Design review of a minibinder against a CopG domain protein

The target is a ribbon-helix-helix protein of the CopG domain family from Alphaproteobacteria, and the sequence used may be one domain of it. The site combines a largely nonpolar helical surface with the exposed edge of a strand. The starting design, a 93-residue minibinder, lays its first helix on that surface and pairs its own strand with the target's.

Target sequence: MAQDKVRLNLQVSSELNQMLETIADDTGTQRSDVIRQALALMKVAHDAKRRGKHIGLVSDPEKLETEIVGLL

Starting design: SSSKILKALIPIFAALFAIIKKFGLEIKVSDEPDEESRREFLEAQKEALEIAEKDAKKEGDKELEEFFRNMKKLLEKDPDAYEKTMDEYLKNL

Predicted structure:
């Protein structure tokens, strides 16, 4: 269960907030959901590095034989 | 301690998420190094740091602005050292 992350809903600047709000609007979600996805990305990176894995970005996930982590 | 590091990492990863979504990218996690995808990830992080630095400047948070500026300089001068630094921050969350 996603325990309450309200203590981790740190405030960002008004300009970054605007970017996050735009993403939220485009996906039909809320700013807190976008922040939660940022934290999920951090957790993916944290877990991967503790397992000795390599992290990168790709534009064509269908060609990969490796784990792809989807974001909302 | 951890909460101060998390406070700095949130703007970076929020900007990184926005960049990833804007360009339709995906995270790759693999057993073997892939220099092309690593380079793309580092470039996205550089952009995220520039956004976070600009943001901290507009908000008047000089300590945070300096943190992002220093991390950006590290990434430019020594990407391996930058990655090790970020790995340590992430491991200690």
């Amino acid at each position: 269960m996603a325990q309450d992350k309200v203590r981790l809903n740190l405030q960002v600047s008004s300009e970054l907030n605007q970017m996050l709000e735009t993403i939220a609007d485009d996906t039909g979600t809320q700013r807190s959901d976008v922040i939660r996805q940022a934290l999920a990305l951090m957790k993916v990176a944290h877990d991967a590095k503790r397992r000795g894995k390599h992290i990168g970005l790709v534009s064509d996930p269908e060609k990969l034989e490796t784990e792809i982590v989807g974001l909302l | 301690s951890s909460s101060k590091i998390l406070k700095a990492l949130i703007p970076i990863f929020a900007a990184l998420f926005a960049i990833i979504k804007k360009f339709g990218l995906e995270i790759k996690v693999s057993d073997e190094p892939d220099e092309e995808s690593r380079r793309e990830f580092l470039e996205a992080q550089k952009e995220a740091l520039e956004i976070a630095e600009k943001d901290a400047k507009k908000e008047g948070d000089k300590e945070l602005e300096e943190f992002f500026r220093n991390m950006k300089k590290l990434l430019e001068k020594d990407p391996d050292a930058y990655e090790k630094t970020m790995d340590e921050y992430l491991k200690n969350l």

All structures and outcomes here come from computation, and none is measured. Each step changes the binder in the best design so far and is compared with that design.

Step 1. Lys7Glu reverses a charge in the binder's first helix, where the lysine has no steady contact with the target. Introduced into the binder, it gives a predicted affinity that is about the same. The glutamate only grazes the target's Leu8 and Asn9, and the binder shifts, trading some contacts along this helix for others. Neither charge seems to have a partner in this design, and the change is not kept.

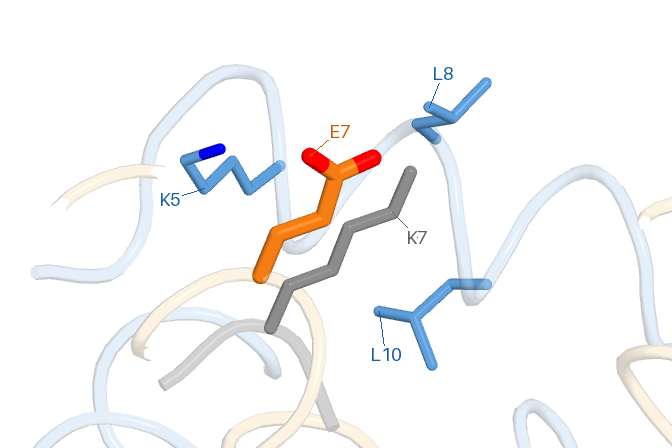
Lys7Glu near the target's Lys5, Leu8 and Leu10, with the old side chain gray, the new one orange and target residues blue. Here and below, any dashes link polar atoms that lie close in one sampled model; the text follows the consensus of the predictions, so the two can differ.

Step 2. Leu6Ile, Glu26Pro and Lys28Tyr come together. Leu6, in the first helix, touches the target's Met42. In the binder's strand, Glu26 and Lys28 make backbone hydrogen bonds to the target's Val58 and Gly56, while Glu26 rests on its Ile68 and Lys28 on its Val58 and Thr66. With these changes, the binder is expected to bind far less tightly. No reliable bound arrangement emerges, so there are no new contacts to explain the loss or single out a cause. The set is dropped.

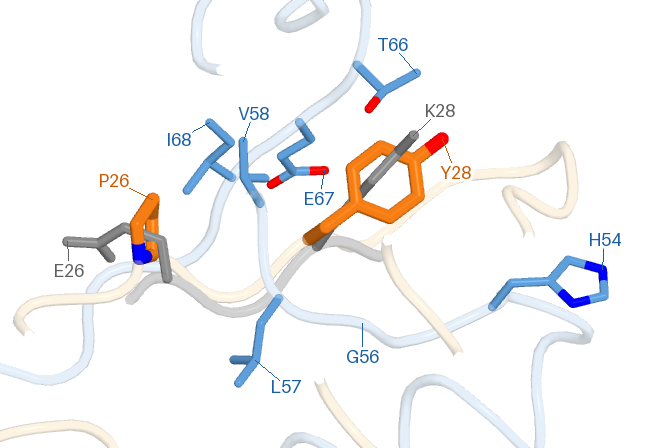
Lys28Tyr and Glu26Pro beside the target's Gly56, Val58, Thr66 and Ile68.

Step 3. Glu26Lys reverses the charge of the strand residue that bonds to the target's Val58 and touches its Ile68. Basically, it leaves predicted binding where it was. The binder shifts and the lysine lies against the target's Leu64, but the backbone bond survives. That bond probably matters more than the charge, and Glu26 stays.

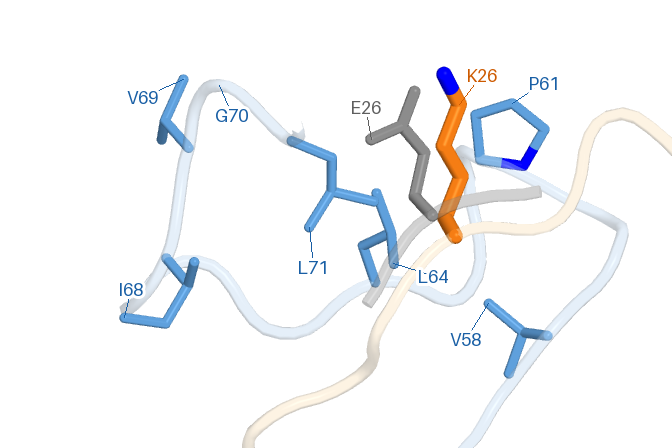
Glu26Lys with the target's Val58, Leu64 and Ile68.

Step 4. Ile10Arg and Pro11Glu, in the first helix, accompany Glu26Leu. Ile10 only brushes the target's Leu10, Leu39 and Met42, Pro11 sits on its Leu16, and Glu26 pairs with its Val58. Together they give a modelled affinity that is essentially conserved. In a shifted pose, Arg10 reaches the target's Leu39, Glu11 hardly meets its Leu16, and Leu26 keeps the backbone bond while touching its Pro61 and Leu64. Small gains and losses may cancel, and none of the changes is kept.

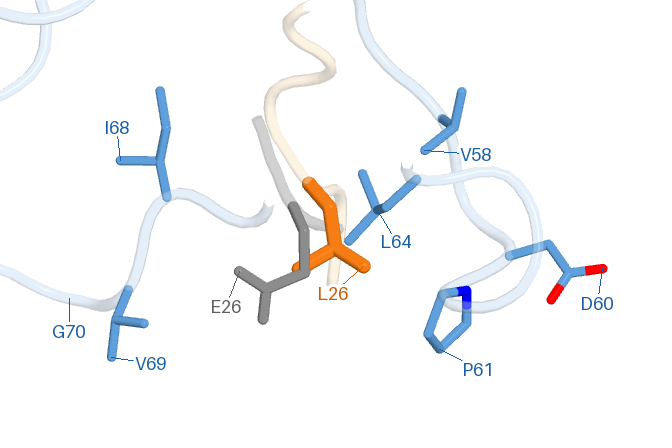
Glu26Leu with the target's Val58, Pro61 and Leu64.

Step 5. Ser37His enlarges a residue in the binder's second helix that sits against the target's Gly56 and bonds to the backbone of its Leu57. With it, the binder is expected to bind less tightly. Histidine keeps both contacts and adds the target's Val58, so the contacts alone do not explain the loss. A ring may be too bulky where the two backbones come so close. Ser37 stays.

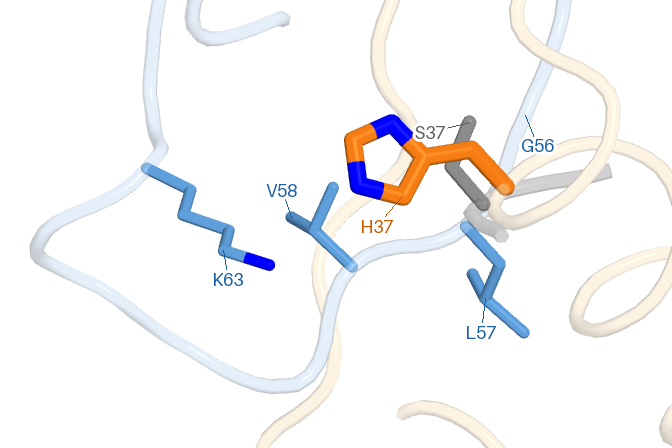
Ser37His against the target's Gly56, Leu57 and Val58.

Step 6. Lys21Trp, Glu26Pro and Leu93Val span the first helix, the strand and the chain's end. Lys21 and Leu93 lightly touch the target's Leu72 and Met42, respectively, and Glu26 bonds to its Val58. The set pushes computed binding neither up nor down. Trp21 covers the target's Ile23, Thr27 and Leu72, and Val93 meets its Met42, while some other contacts lapse. Pro26 retains the bond to the target's Val58, presumably through its carbonyl, since proline has no amide hydrogen. Proline alone is therefore unlikely to explain step 2. The set is not kept.

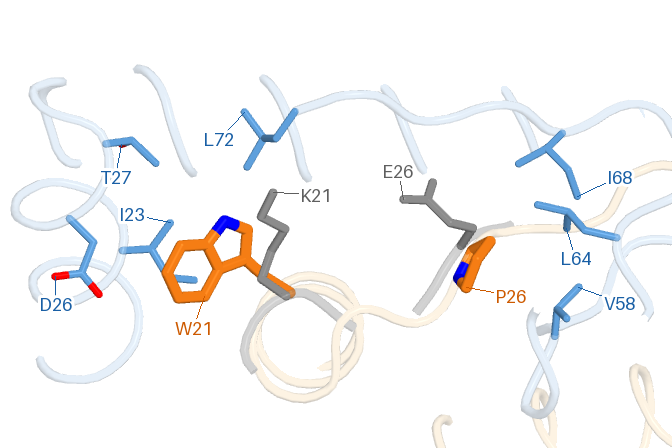
Glu26Pro and Lys21Trp with the target's Val58, Leu64, Ile23, Thr27 and Leu72.

Step 7. Leu25Met alters the loop leading into the binder's strand, where leucine touches the target's Ser59. Introduced into the binder, it leaves the predicted affinity about unchanged. Methionine holds that contact and adds the target's Leu57. One nonpolar side chain appears to serve as well as the other, and Leu25 stays.

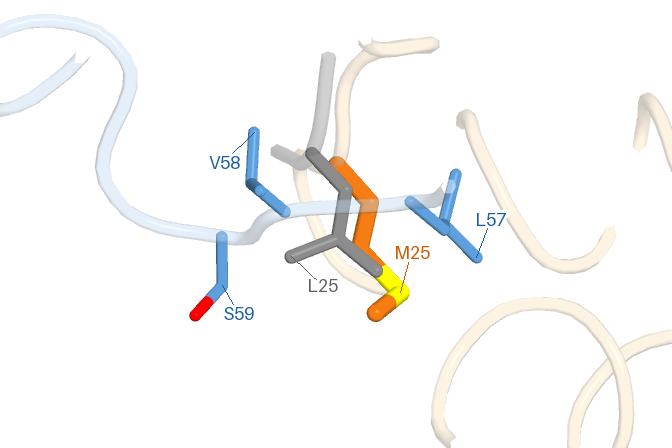
Leu25Met beside the target's Leu57, Val58 and Ser59.

Step 8. Phe17Val, Lys28Val and Ser37Ala each shrink a side chain. Phe17, in the first helix, touches the target's Ile23, Val34, Gln37 and Leu71; Lys28 lies over its Val58 and Thr66; and Ser37 sits on its Gly56. With these changes, the binder is expected to bind more tightly. Val17 meets the target's Gln37 and Leu72, Val28 its Gly56 and Val58, and Ala37 its Gly56, with the backbone bonds at 28 and 37 intact. The binder's Ile20 and Ile27 now reach the target's Leu72, and its Lys21 hydrogen-bonds to the target's Gln37. Removing the ring may let the helix settle, while valine suits a strand and alanine a helix, but no single change can be credited. All three carry forward in the new best design so far.

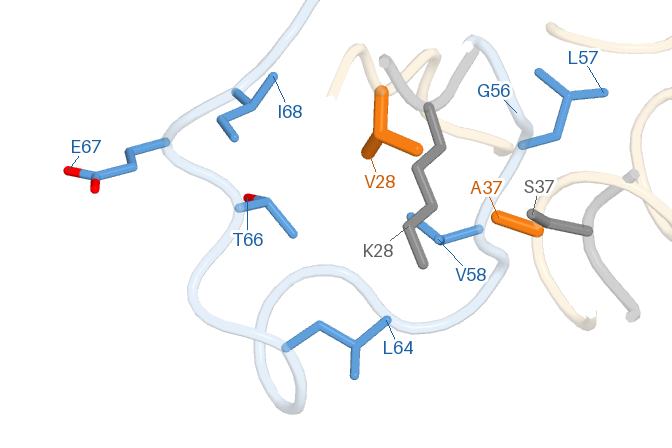
Lys28Val and Ser37Ala along the target's Gly56, Leu57 and Val58.

Step 9. Pro33Leu, Glu40Ile and Lys91His come next. Pro33, in the loop after the strand, touches the target's His54; Glu40, in the second helix, its Leu57; and Lys91, in the last helix, skims its His46. Basically, the set pushes predicted binding downward. Each new residue keeps the same partner, and the binder's Ile27 loses the target's Leu72. This explains little, though replacing proline might loosen the loop. The set is dropped.

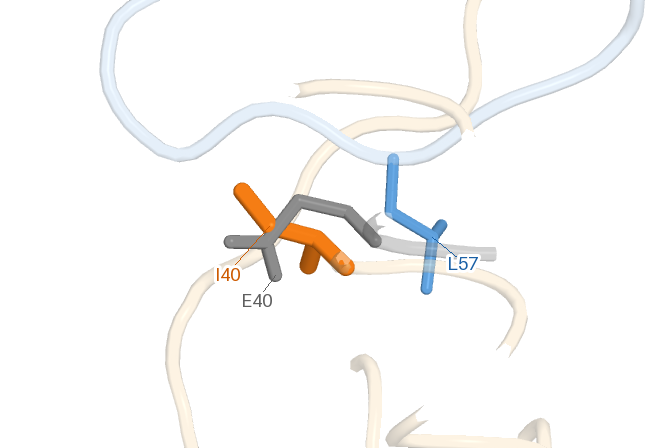
Glu40Ile next to the target's Leu57.

Step 10. Ala15Thr in the first helix joins Glu26Trp and Val29Tyr in the strand. Ala15 grazes the target's Met19 and Ile23, Glu26 now touches its Pro61, and Val29 fits against its Ala48, Lys53 and Ile55. Together they give a modelled affinity that is severely compromised. Thr15 remains marginal, Trp26 adds the target's Ile68, and Tyr29 extends to its Val44 and Val69 and bonds to its Glu67 backbone. The binder's Ile27, however, loses the target's Leu41. The large rings may crowd the strand, and because position 26 has accepted varied residues, Tyr29 is the likelier suspect. Nothing is kept.

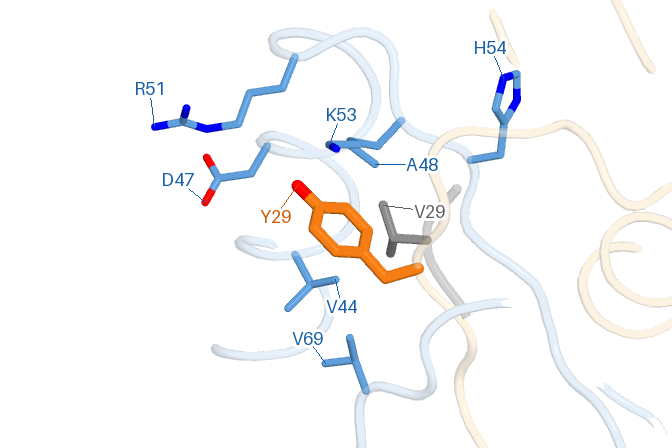
Val29Tyr among the target's Val44, Ala48, Lys53 and Val69.

Step 11. Ala15Leu and Leu25Arg come with Ile27Val. Ala15 lies near the target's Met19, Leu25 touches its Ser59, and Ile27 points from the strand into its Leu41, Ile55, Leu57 and Leu72. With this set, the binder is expected to bind less tightly. Leu15 reaches the target's Leu16 and Met19, Arg25 stays on its Ser59, and Val27 exchanges its Leu72 for Val69 and Leu71. The binder's Asp87 loses a salt bridge to the target's Lys49, and its Asp55 comes close to the target's like-charged Glu15. Those electrostatic costs or a less well filled cavity could be responsible. The set is dropped.

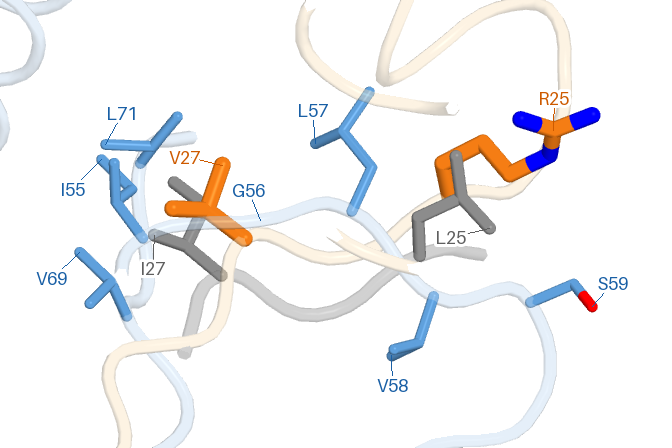
Ile27Val and Leu25Arg with the target's Ile55, Leu57, Ser59, Val69 and Leu71.

Step 12. Val17Ile adds a single carbon to the first-helix residue touching the target's Gln37 and Leu72. It pushes computed binding downward. Isoleucine additionally reaches the target's Val34, Ala38 and Leu41, but the binder's Ile27 loses the target's Leu72. Extra bulk here may prop the binder away from its best fit, which would agree with the removal of phenylalanine in step 8. Val17 stays.

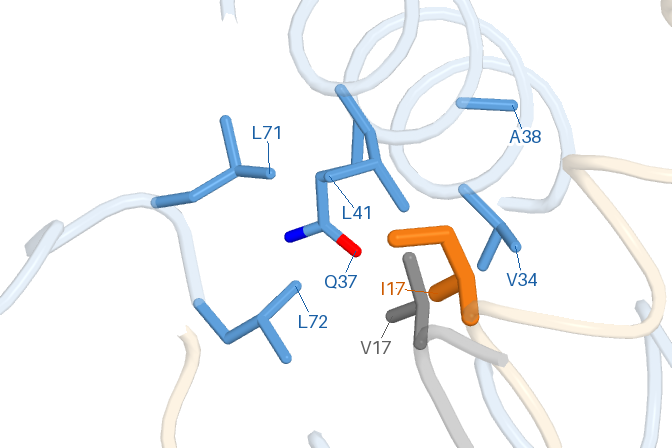
Val17Ile among the target's Val34, Gln37, Ala38, Leu41 and Leu72.

Step 13. Ala18Leu, Phe41Gln and Leu90Lys affect the first, second and last helices. Ala18 touches the target's Ile23, Phe41 covers its Ile55, Gly56 and Leu57, and Leu90 rests on its Met42. Introduced into the binder, they give a predicted affinity that is much weaker. Leu18 keeps its partner, Gln41 stays on the strand and hydrogen-bonds to the target's Ile55 backbone, and Lys90 moves to its Ala45. The bond from the binder's Lys21 to the target's Gln37 disappears. Polar groups probably substitute poorly on these greasy surfaces, though the blame cannot be divided. The set is dropped.

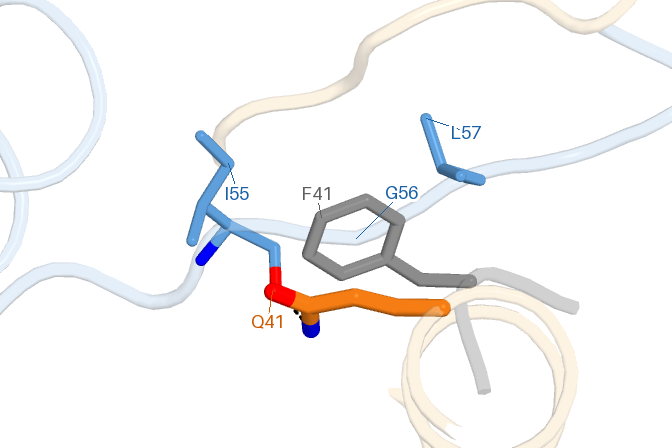
Phe41Gln over the target's Ile55, Gly56 and Leu57.

Step 14. Phe13His, Ile27Val and Lys91Pro are combined. Phe13, in the first helix, lies on the target's Ala38, Leu41 and Met42; Ile27 fills the space by its Leu41 and Leu57; and Lys91 skims its His46. With them, the binder is expected to bind less tightly. His13 keeps the same neighbors, Val27 trades the target's Leu41 and Leu72 for Leu71, and Pro91 remains peripheral. A more polar ring, a shorter strand residue or a proline in a helix could each cost something. Both sets containing Val27 fare worse, though neither isolates it. Nothing is kept.

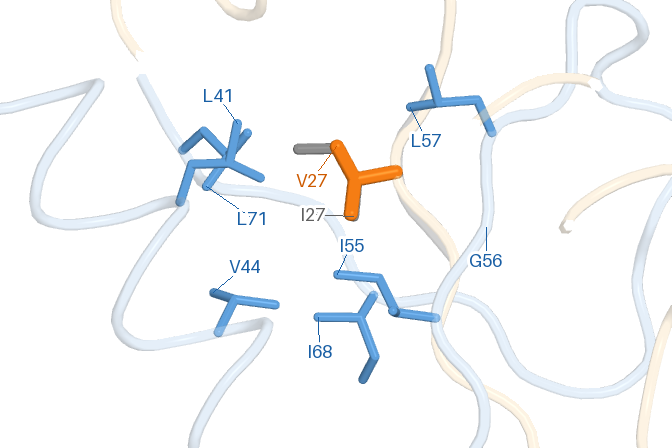
Ile27Val with the target's Leu41, Ile55, Leu57 and Leu71.

Step 15. Asp55Leu replaces a residue in the binder's second helix that touches the target's Met19. Basically, it pushes predicted binding upward. Leucine spreads across the target's Met19, Thr22 and Ile23. The first helix gives up some contacts, but its Lys7 gains a hydrogen bond to the target's Gln11 backbone and its Ile10 reaches the target's Leu20. Leucine likely suits this mostly nonpolar patch, and it also removes a negative charge near the target's Glu15. The change carries forward in the new best design so far.

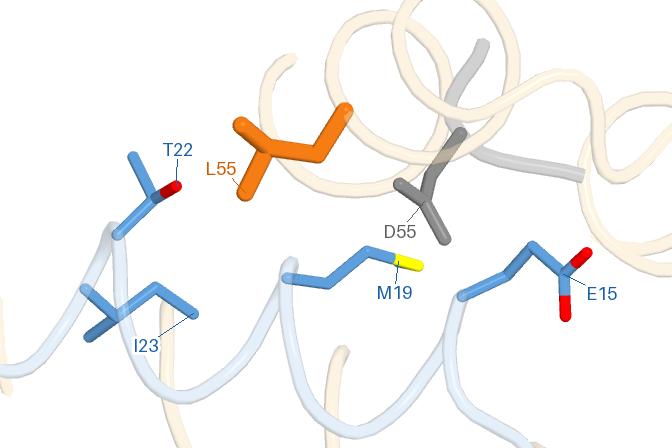
Asp55Leu with the target's Glu15, Met19, Thr22 and Ile23.

Step 16. Leu6Met, Glu32Asn and Leu55Lys are made together. Leu6 touches the target's Leu10 and Met42, Glu32 in the loop after the strand brushes its His54, and Leu55 covers its Met19, Thr22 and Ile23. They give a modelled affinity that is far lower. Met6 loses the target's Leu10, Asn32 stays marginal, and Lys55 hydrogen-bonds to the target's Thr22 but leaves its Ile23. The binder's Lys7 also loses its bond to the target's Gln11. Returning a charge to position 55 is a plausible cause given step 15, although the other changes may contribute. The set is dropped.

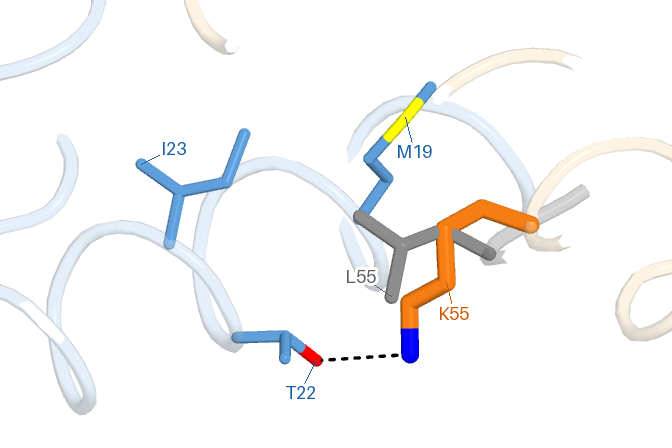
Leu55Lys facing the target's Met19, Thr22 and Ile23.

The best design overall is the one from step 15, carrying Phe17Val, Lys28Val, Ser37Ala and Asp55Leu. It is predicted to bind far better than the starting design, and its interface is modelled with confidence.

Final design: SSSKILKALIPIFAALVAIIKKFGLEIVVSDEPDEEARREFLEAQKEALEIAEKLAKKEGDKELEEFFRNMKKLLEKDPDAYEKTMDEYLKNL

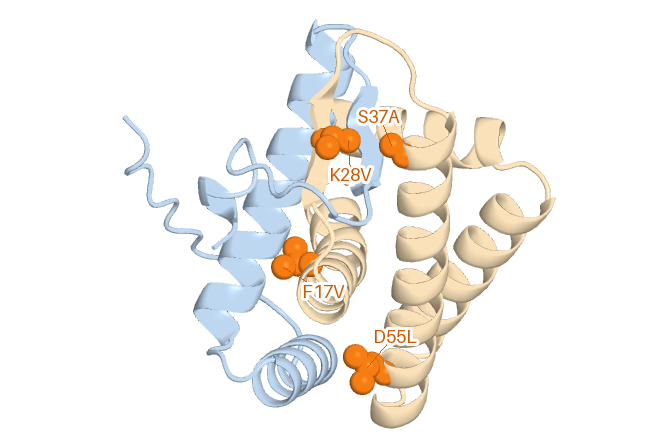
The final complex, with the target pale blue, the binder pale orange and the side chains that differ from the start as orange spheres.

Against this target, the predictions favor a binder that pairs with the strand from the target's His54 to Val58, through backbone bonds at binder positions 26, 28, 30 and 37, and surrounds that pairing with well-fitted nonpolar side chains. The clearest preferences, each from a single change, are leucine over aspartate at binder position 55, facing the target's Met19, Thr22 and Ile23; valine over isoleucine at 17, facing its Gln37 and Leu41; and a small residue over histidine at 37, facing its Gly56.

Less directly, the combined changes support compact valines at binder positions 28 and 29, Ile27 and Phe41 against the target's Ile55 and Leu57, and Leu6, Phe13 and Leu90 around its Met42. At the rim, the binder's Asp31 and Asp87 form salt bridges with the target's Lys53 and Lys49. Binder position 26 accepts either charge. The predictions discourage bulk at 17 and 37, and probably also large rings at 28 and 29 and polar or charged groups on the nonpolar patches, even when such changes add contacts.